Tuning a minibinder against the HigA antidote protein

The binder covers a largely nonpolar patch, edged with acidic side chains, on the helices and loops of a HigA family addiction module antidote protein from Cellulomonas. All structures and binding outcomes here are predictions drawn from modelled interfaces, not measurements.

Target, possibly one domain of the protein: MDETLYPPVHPGEILRDEFLTPLGISAYRLAQATGLSQTHLGQILRGRRSITPHAALRLSKALGLSERYWLTAQNGYDIEVERSRDAAALAEVTVLVGAA

Starting binder: SEEKKERIRRILREIRRRVLRKKLKAIRKGIKEDPDLLVRLHAAFLEIERYIKKNADEEVEKILKKLKKAKDLTLEEIDEGFEKILEIIKKRQ

Modelled complex:
């Protein structure tokens, strides 16, 4: 794999770098606010665990975001991973609605 | 050079802070931003940051300076600028 191809941005990176760090919110404080365990959040923050709907709704509410925010981020990550993994097979998919 | 890389990173940080302020202002007003737009912006910050840590790219710097210089850009306009940067990055990988 070409080293210049970066993996897609995991939602845990967004949570850490766009929310917790700049807002000065610790993982401990976030765990308290959301009811998610520090272990669960730690795994998300390190990119080792997906954000489920359960976690997503709690994170969105705690951070003042639309309830769809974290699921959108997770879906974006999952789509990019799948596209990278399966590009050739996706190219073989027949378009049933469209010009071709 | 390391000095040029740091200058470019500083410009990105300033744009990042502006986006954060806009986001917090919207939250205070009870406005929920489009999650697709906001996620895309946040992902772009991280992708661009990864690139400029390793590369002192003049074309990327030029676009970032333009975004920094412009007053009162919407999140959509910032996103459009970032998409151009991501296309440049993609071409050079």
């Amino acid at each position: 794999m070409d080293e210049t191809l970066y993996p897609p941005v995991h939602p845990g990176e967004i949570l850490r770098d766009e929310f917790l760090t700049p807002l000065g919110i610790s993982a401990y404080r976030l765990a308290q606010a959301t009811g998610l365990s520090q272990t669960h959040l730690g795994q998300i923050l390190r990119g080792r665990r997906s954000i489920t709907p359960h976690a997503a709704l709690r994170l969105s509410k705690a951070l003042g975001l639309s309830e769809r925010y974290w699921l959108t981020a997770q879906n974006g990550y999952d789509i990019e991973v799948e596209r990278s993994r399966d590009a050739a097979a996706l190219a073989e998919v027949t378009v049933l609605v469209g010009a071709a | 050079s390391e000095e040029k890389k740091e200058r470019i990173r500083r410009i990105l940080r300033e744009i990042r802070r502006r986006v954060l302020r806009k986001k917090l202002k919207a939250i205070r007003k009870g406005i929920k931003e489009d999650p697709d737009l906001l996620v895309r912006l946040h992902a772009a910050f991280l992708e661009i940051e990864r690139y400029i840590k390793k590369n002192a790219d003049e074309e990327v710097e030029k676009i970032l300076k333009k975004l920094k210089k412009a007053k009162d850009l919407t999140l959509e306009e910032i996103d459009e600028g970032f998409e151009k940067i991501l296309e440049i990055i993609k071409k050079r990988q």

The binder's first helix lies against target E18, F19, L23 and G64. Its second runs from target Y69 across I14 and V9 to E13. Each mutant is built on and compared with the current lead, initially the starting binder.

Q: What does L46I do in the binder's second helix?

A: Predicted binding is stronger, and this mutant becomes the current lead. Isoleucine keeps leucine's contacts with target V9, E13 and I14 but leaves D17, while binder H42 gains packing against target Y69. The β-branched shape may fit this nonpolar spot more neatly.

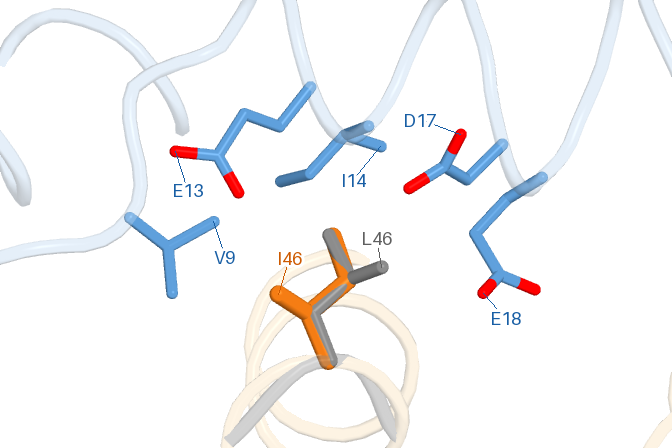
L46I near target V9, E13, I14 and D17, with the old side chain gray, the new one orange and target residues blue. Each close-up shows one of several predicted models, with close polar atoms joined by dashes; a bond that most other predictions lack is treated as absent in the text.

Q: How does L20K/F45Y, spanning both helices, fare?

A: The modelled interface deteriorates sharply. Binder L20 rested against target P22 and L23, where lysine finds no stable partner, and tyrosine only grazes target E18, which phenylalanine packed against. Binder L24 and I27 also lose their contacts, suggesting that the first helix loosens.

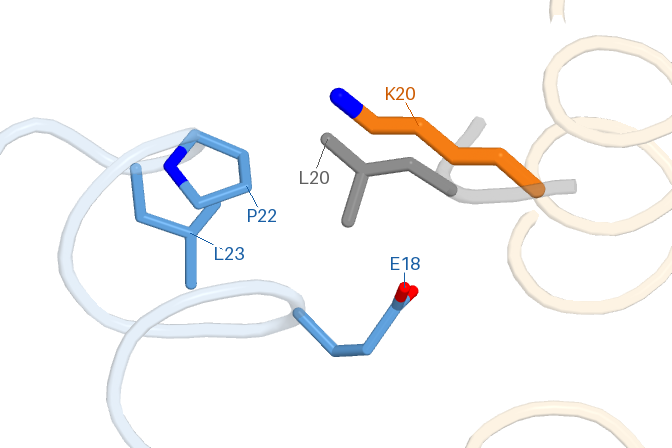
L20K with target E18, P22 and L23.

Q: What follows from K23R/L38A?

A: Predicted binding is much weaker. Binder position 23 still makes only glancing contacts, and alanine still meets target Y69, though it offers less surface than leucine. Binder H42 loses its packing against target I14 and F19, which may outweigh its new hydrogen bond to E18.

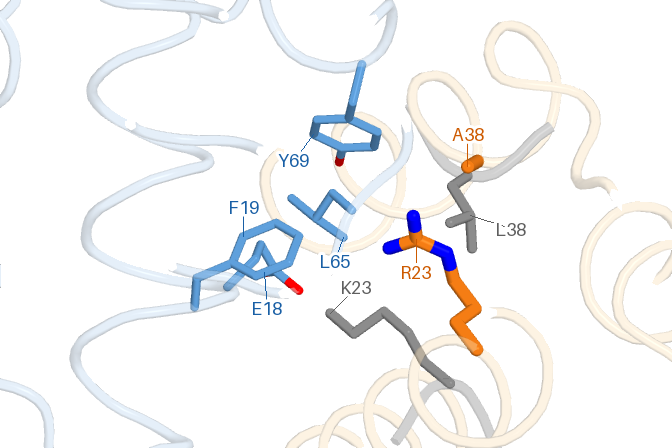
K23R/L38A with target E18, F19, L65 and Y69.

Q: What about L24E/F45W?

A: The pair is predicted to weaken binding greatly, and no reliable bound arrangement emerges. Binder L24 had covered target L23, and F45 had met target E18. Charge beside a leucine or the bulk of tryptophan could be responsible.

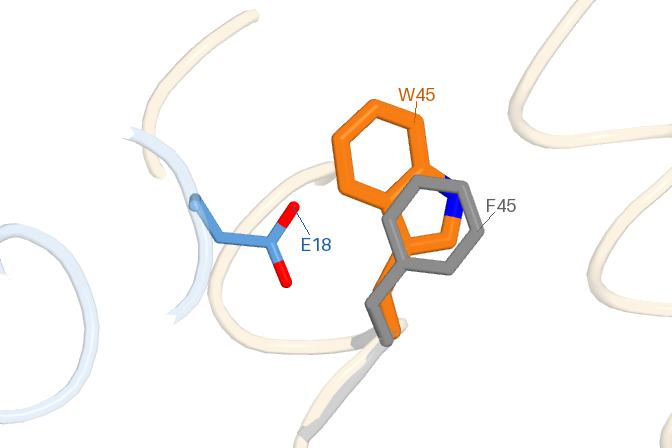
F45W beside target E18.

Q: What happens with E33D/P35G, where the binder's loop enters the second helix?

A: The modelled interface deteriorates greatly. Aspartate replaces a faint contact with target S66 by a backbone hydrogen bond, but glycine loses proline's packing against target R68 and Y69. Proline's rigid ring may provide both surface and a well-defined start to the helix.

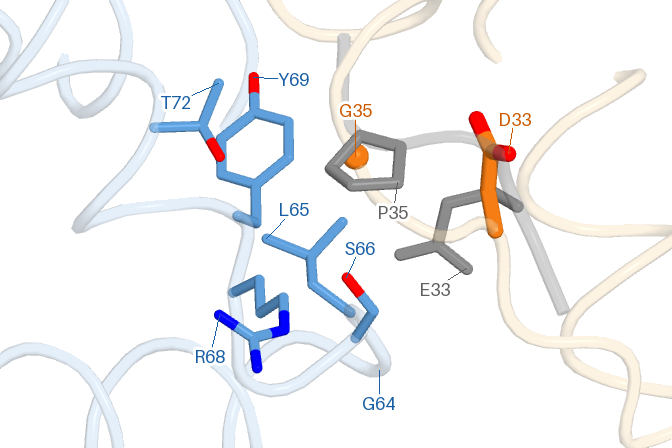
E33D/P35G with target S66, R68 and Y69.

Q: How does R50P affect the second helix?

A: Predicted binding is far weaker, and the binder cannot be placed with confidence. Arginine formed a salt bridge with target E13 and a hydrogen bond to the backbone of target P7. Proline can supply neither and probably distorts the helix.

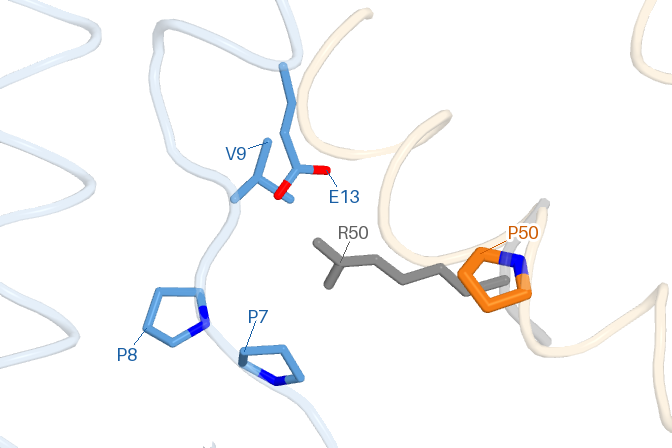
R50P laid onto the current lead's pose, with target P7, P8, V9 and E13.

Q: What does L24E/I27V do in the first helix?

A: It is predicted to weaken binding substantially. Packing of binder position 24 against target L23, and of position 27 against target G64, fades to a light touch. Glutamate is probably too polar here and valine may be too short, but their effects are not separated.

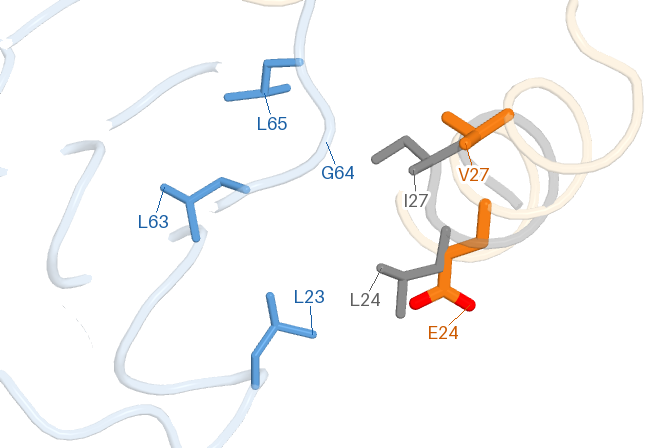
L24E/I27V with target L23, L63, G64 and L65.

Q: How does H42Q/A43V fare at the centre of the interface?

A: Predicted binding is weaker. Glutamine preserves histidine's hydrogen bond to target Y69 and its contacts with E18 and F19, but loses I14. Valine meets target V9 as alanine did, so the missing ring is a plausible cause.

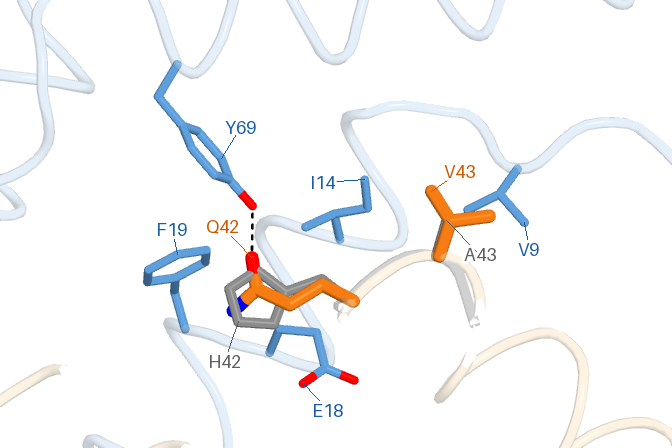
H42Q/A43V with target V9, I14, E18, F19 and Y69.

Q: What comes of R16K/I46L?

A: The modelled interface deteriorates. Lysine retains the salt bridge to target E18, although binder E49 now sits near that like charge. Leucine regains target D17, and binder H42 stops packing against target Y69. Undoing the earlier substitution at 46 probably explains some of the loss.

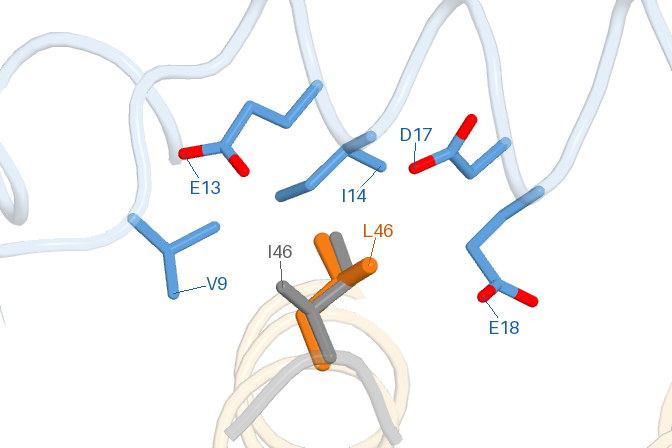
I46L with target V9, E13, I14 and D17.

Q: What is the effect of R50K?

A: Predicted binding is much weaker. The salt bridge with target E13 survives, but the hydrogen bond to the backbone of target P7 disappears. Charge alone seems insufficient: arginine's longer, forked side chain can engage both partners at once.

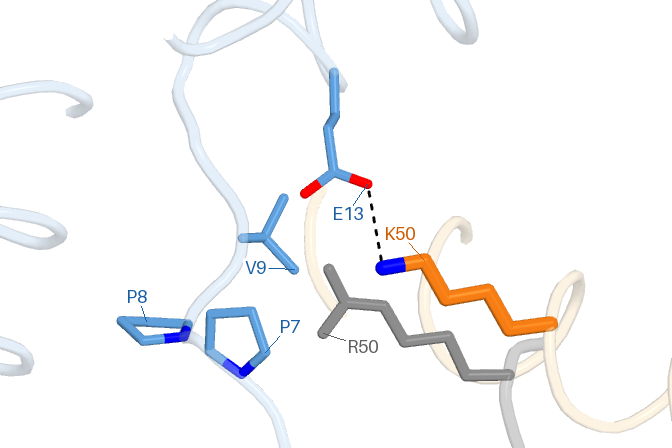
R50K with target P7, P8, V9 and E13.

Q: And L24V/E33K?

A: This mutant is predicted to weaken binding. Valine, shorter than leucine, hardly reaches target L23, and lysine gives up the binder loop's faint contact between position 33 and target S66. Either loss could contribute.

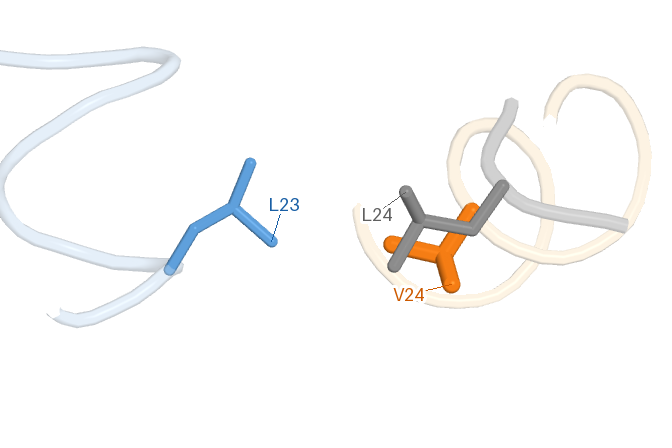
L24V beside target L23.

Q: What does L38Q do in the second helix?

A: The modelled interface deteriorates. Both side chains lie against target Y69, so the contacts alone do not explain it. A polar amide is probably a poorer partner for the aromatic ring than leucine is.

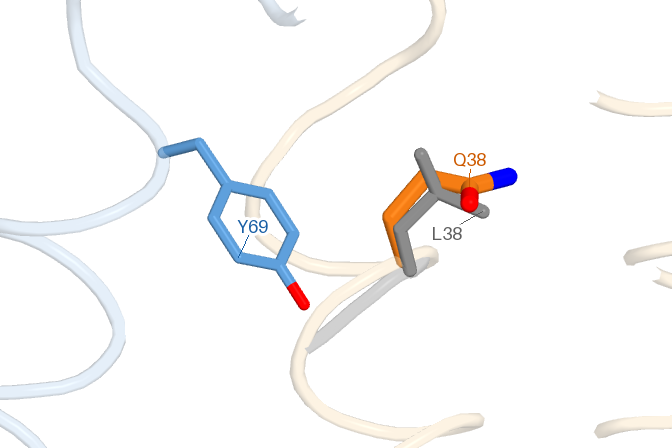
L38Q beside target Y69.

Q: How does A43L/Q93W, in the second helix and at the binder's C-terminus, turn out?

A: Predicted binding is weaker. Leucine keeps target V9 and adds I14, while tryptophan keeps target Y6 and adds L5. These gains leave the result unexplained, though the larger side chains may fit with some strain.

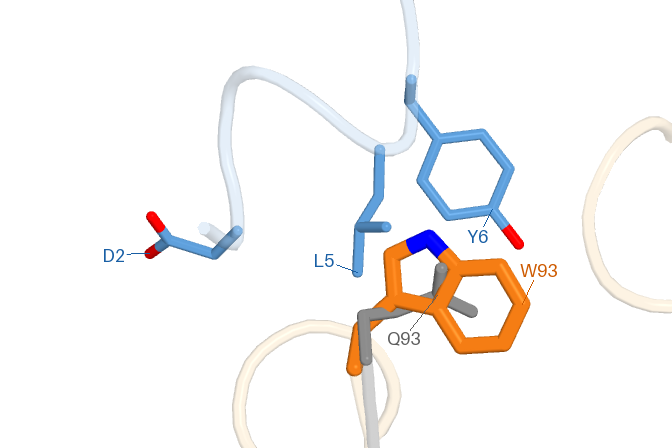
Q93W with target D2, L5 and Y6.

Q: What happens with P35M/F45K?

A: The modelled interface deteriorates severely, leaving no trustworthy placement of the binder. The substitutions remove the proline that met target R68 and Y69 and the phenylalanine that met target E18. Any attraction between lysine and that glutamate apparently fails to compensate.

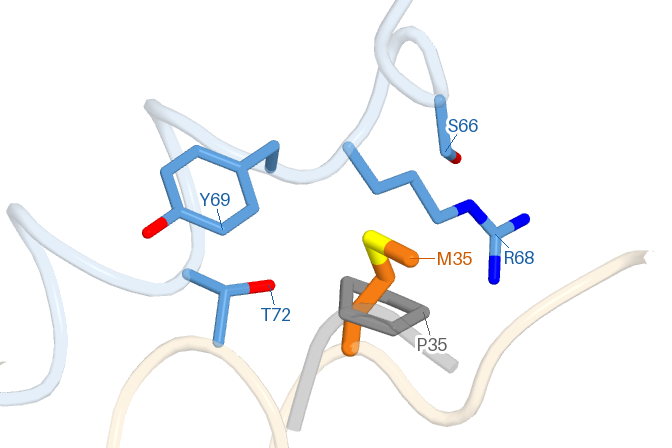
P35M with target S66, R68, Y69 and T72.

Q: What is the effect of I46F?

A: It is predicted to weaken binding greatly. Phenylalanine keeps isoleucine's partners and extends to target D17 and E18, but binder A43 and E47 lose target V9, and binder H42 loses its packing against target Y69. The large ring may prop the helix away from the surface.

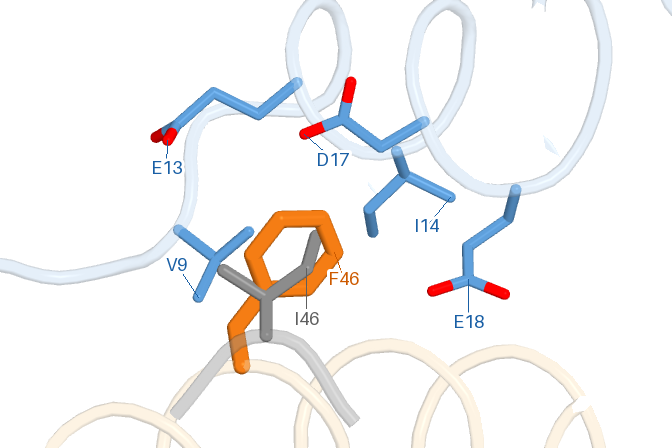
I46F with target V9, E13, I14, D17 and E18.

Q: How does V39A/A43V, on successive turns of the second helix, fare?

A: The modelled interface improves, and this mutant becomes the current lead. Alanine keeps target Y69 and A73 but releases T72, while valine at 43 stays against target V9. Binder E33 gains a hydrogen bond to target S66 and packing against Y69, although binder H42 loses its packing on that ring. Shifting bulk along the helix may seat it better, but neither substitution is tested alone.

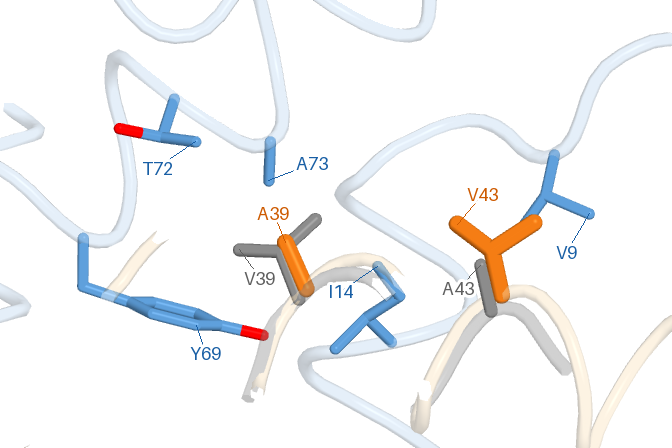
V39A/A43V with target V9, Y69, T72 and A73.

Q: What does I27K/D36E do?

A: Predicted binding is weaker. Lysine still meets target G64, and position 36 still only brushes target T72. Binder K23 gains contacts with target G64 and L65, but binder L24 loses target L23, and binder K32 loses target L65 and S66. The exchange appears unfavorable.

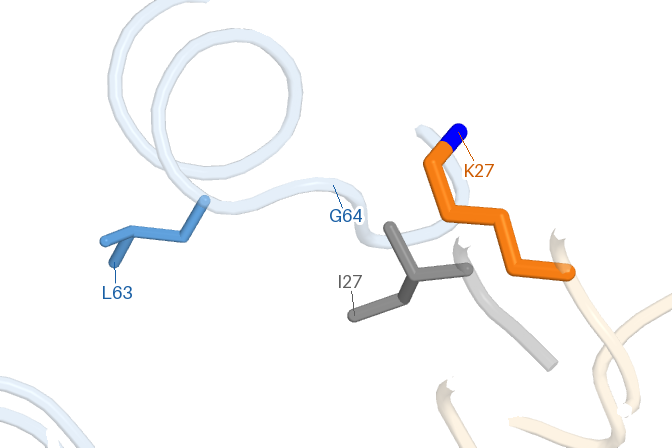
I27K, from the double mutant, with target L63 and G64.

Q: And I27K alone?

A: Predicted binding is far weaker. Contact with target G64 persists, but binder L24 and K32 lose the same partners, suggesting that nonpolar isoleucine helps seat this region. D36E seems to have softened the loss, for reasons the contacts leave unclear.

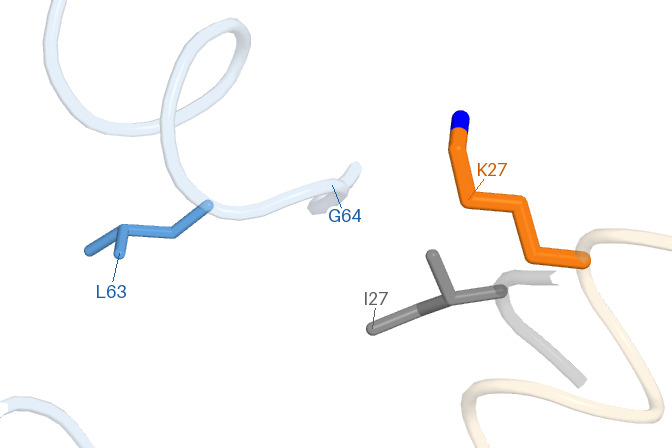
I27K with target L63 and G64.

The best design overall carries V39A/A43V/L46I. Its interface is modelled with confidence, and its predicted binding is much stronger than that of the starting binder.

Final binder: SEEKKERIRRILREIRRRVLRKKLKAIRKGIKEDPDLLARLHVAFIEIERYIKKNADEEVEKILKKLKKAKDLTLEEIDEGFEKILEIIKKRQ

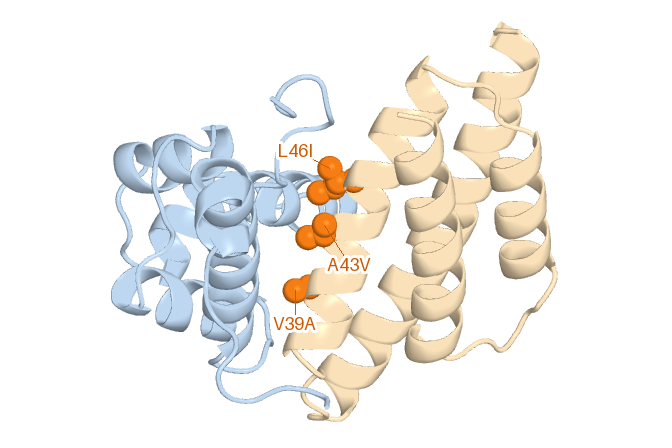
The final complex, with the target pale blue, the binder pale orange and the side chains of V39A/A43V/L46I as orange spheres.

For this target, the predictions favor a closely fitted second helix in the binder: I46 against target V9, E13 and I14, with small A39 and branched V43 as a pair. They favor arginine at 50, which reaches both target E13 and the P7 backbone, nonpolar leucine at 38 against target Y69, and isoleucine at 27 beside target G64. Binder L20, L24, P35, H42 and F45 also look worth keeping, though that evidence comes from double mutants.

The predictions argue against charge on the first helix's nonpolar face, glutamine at 38, phenylalanine at 46, and lysine or proline at 50. Larger side chains that touch more of the target do not necessarily improve the modelled interface, so fit appears to matter more than size.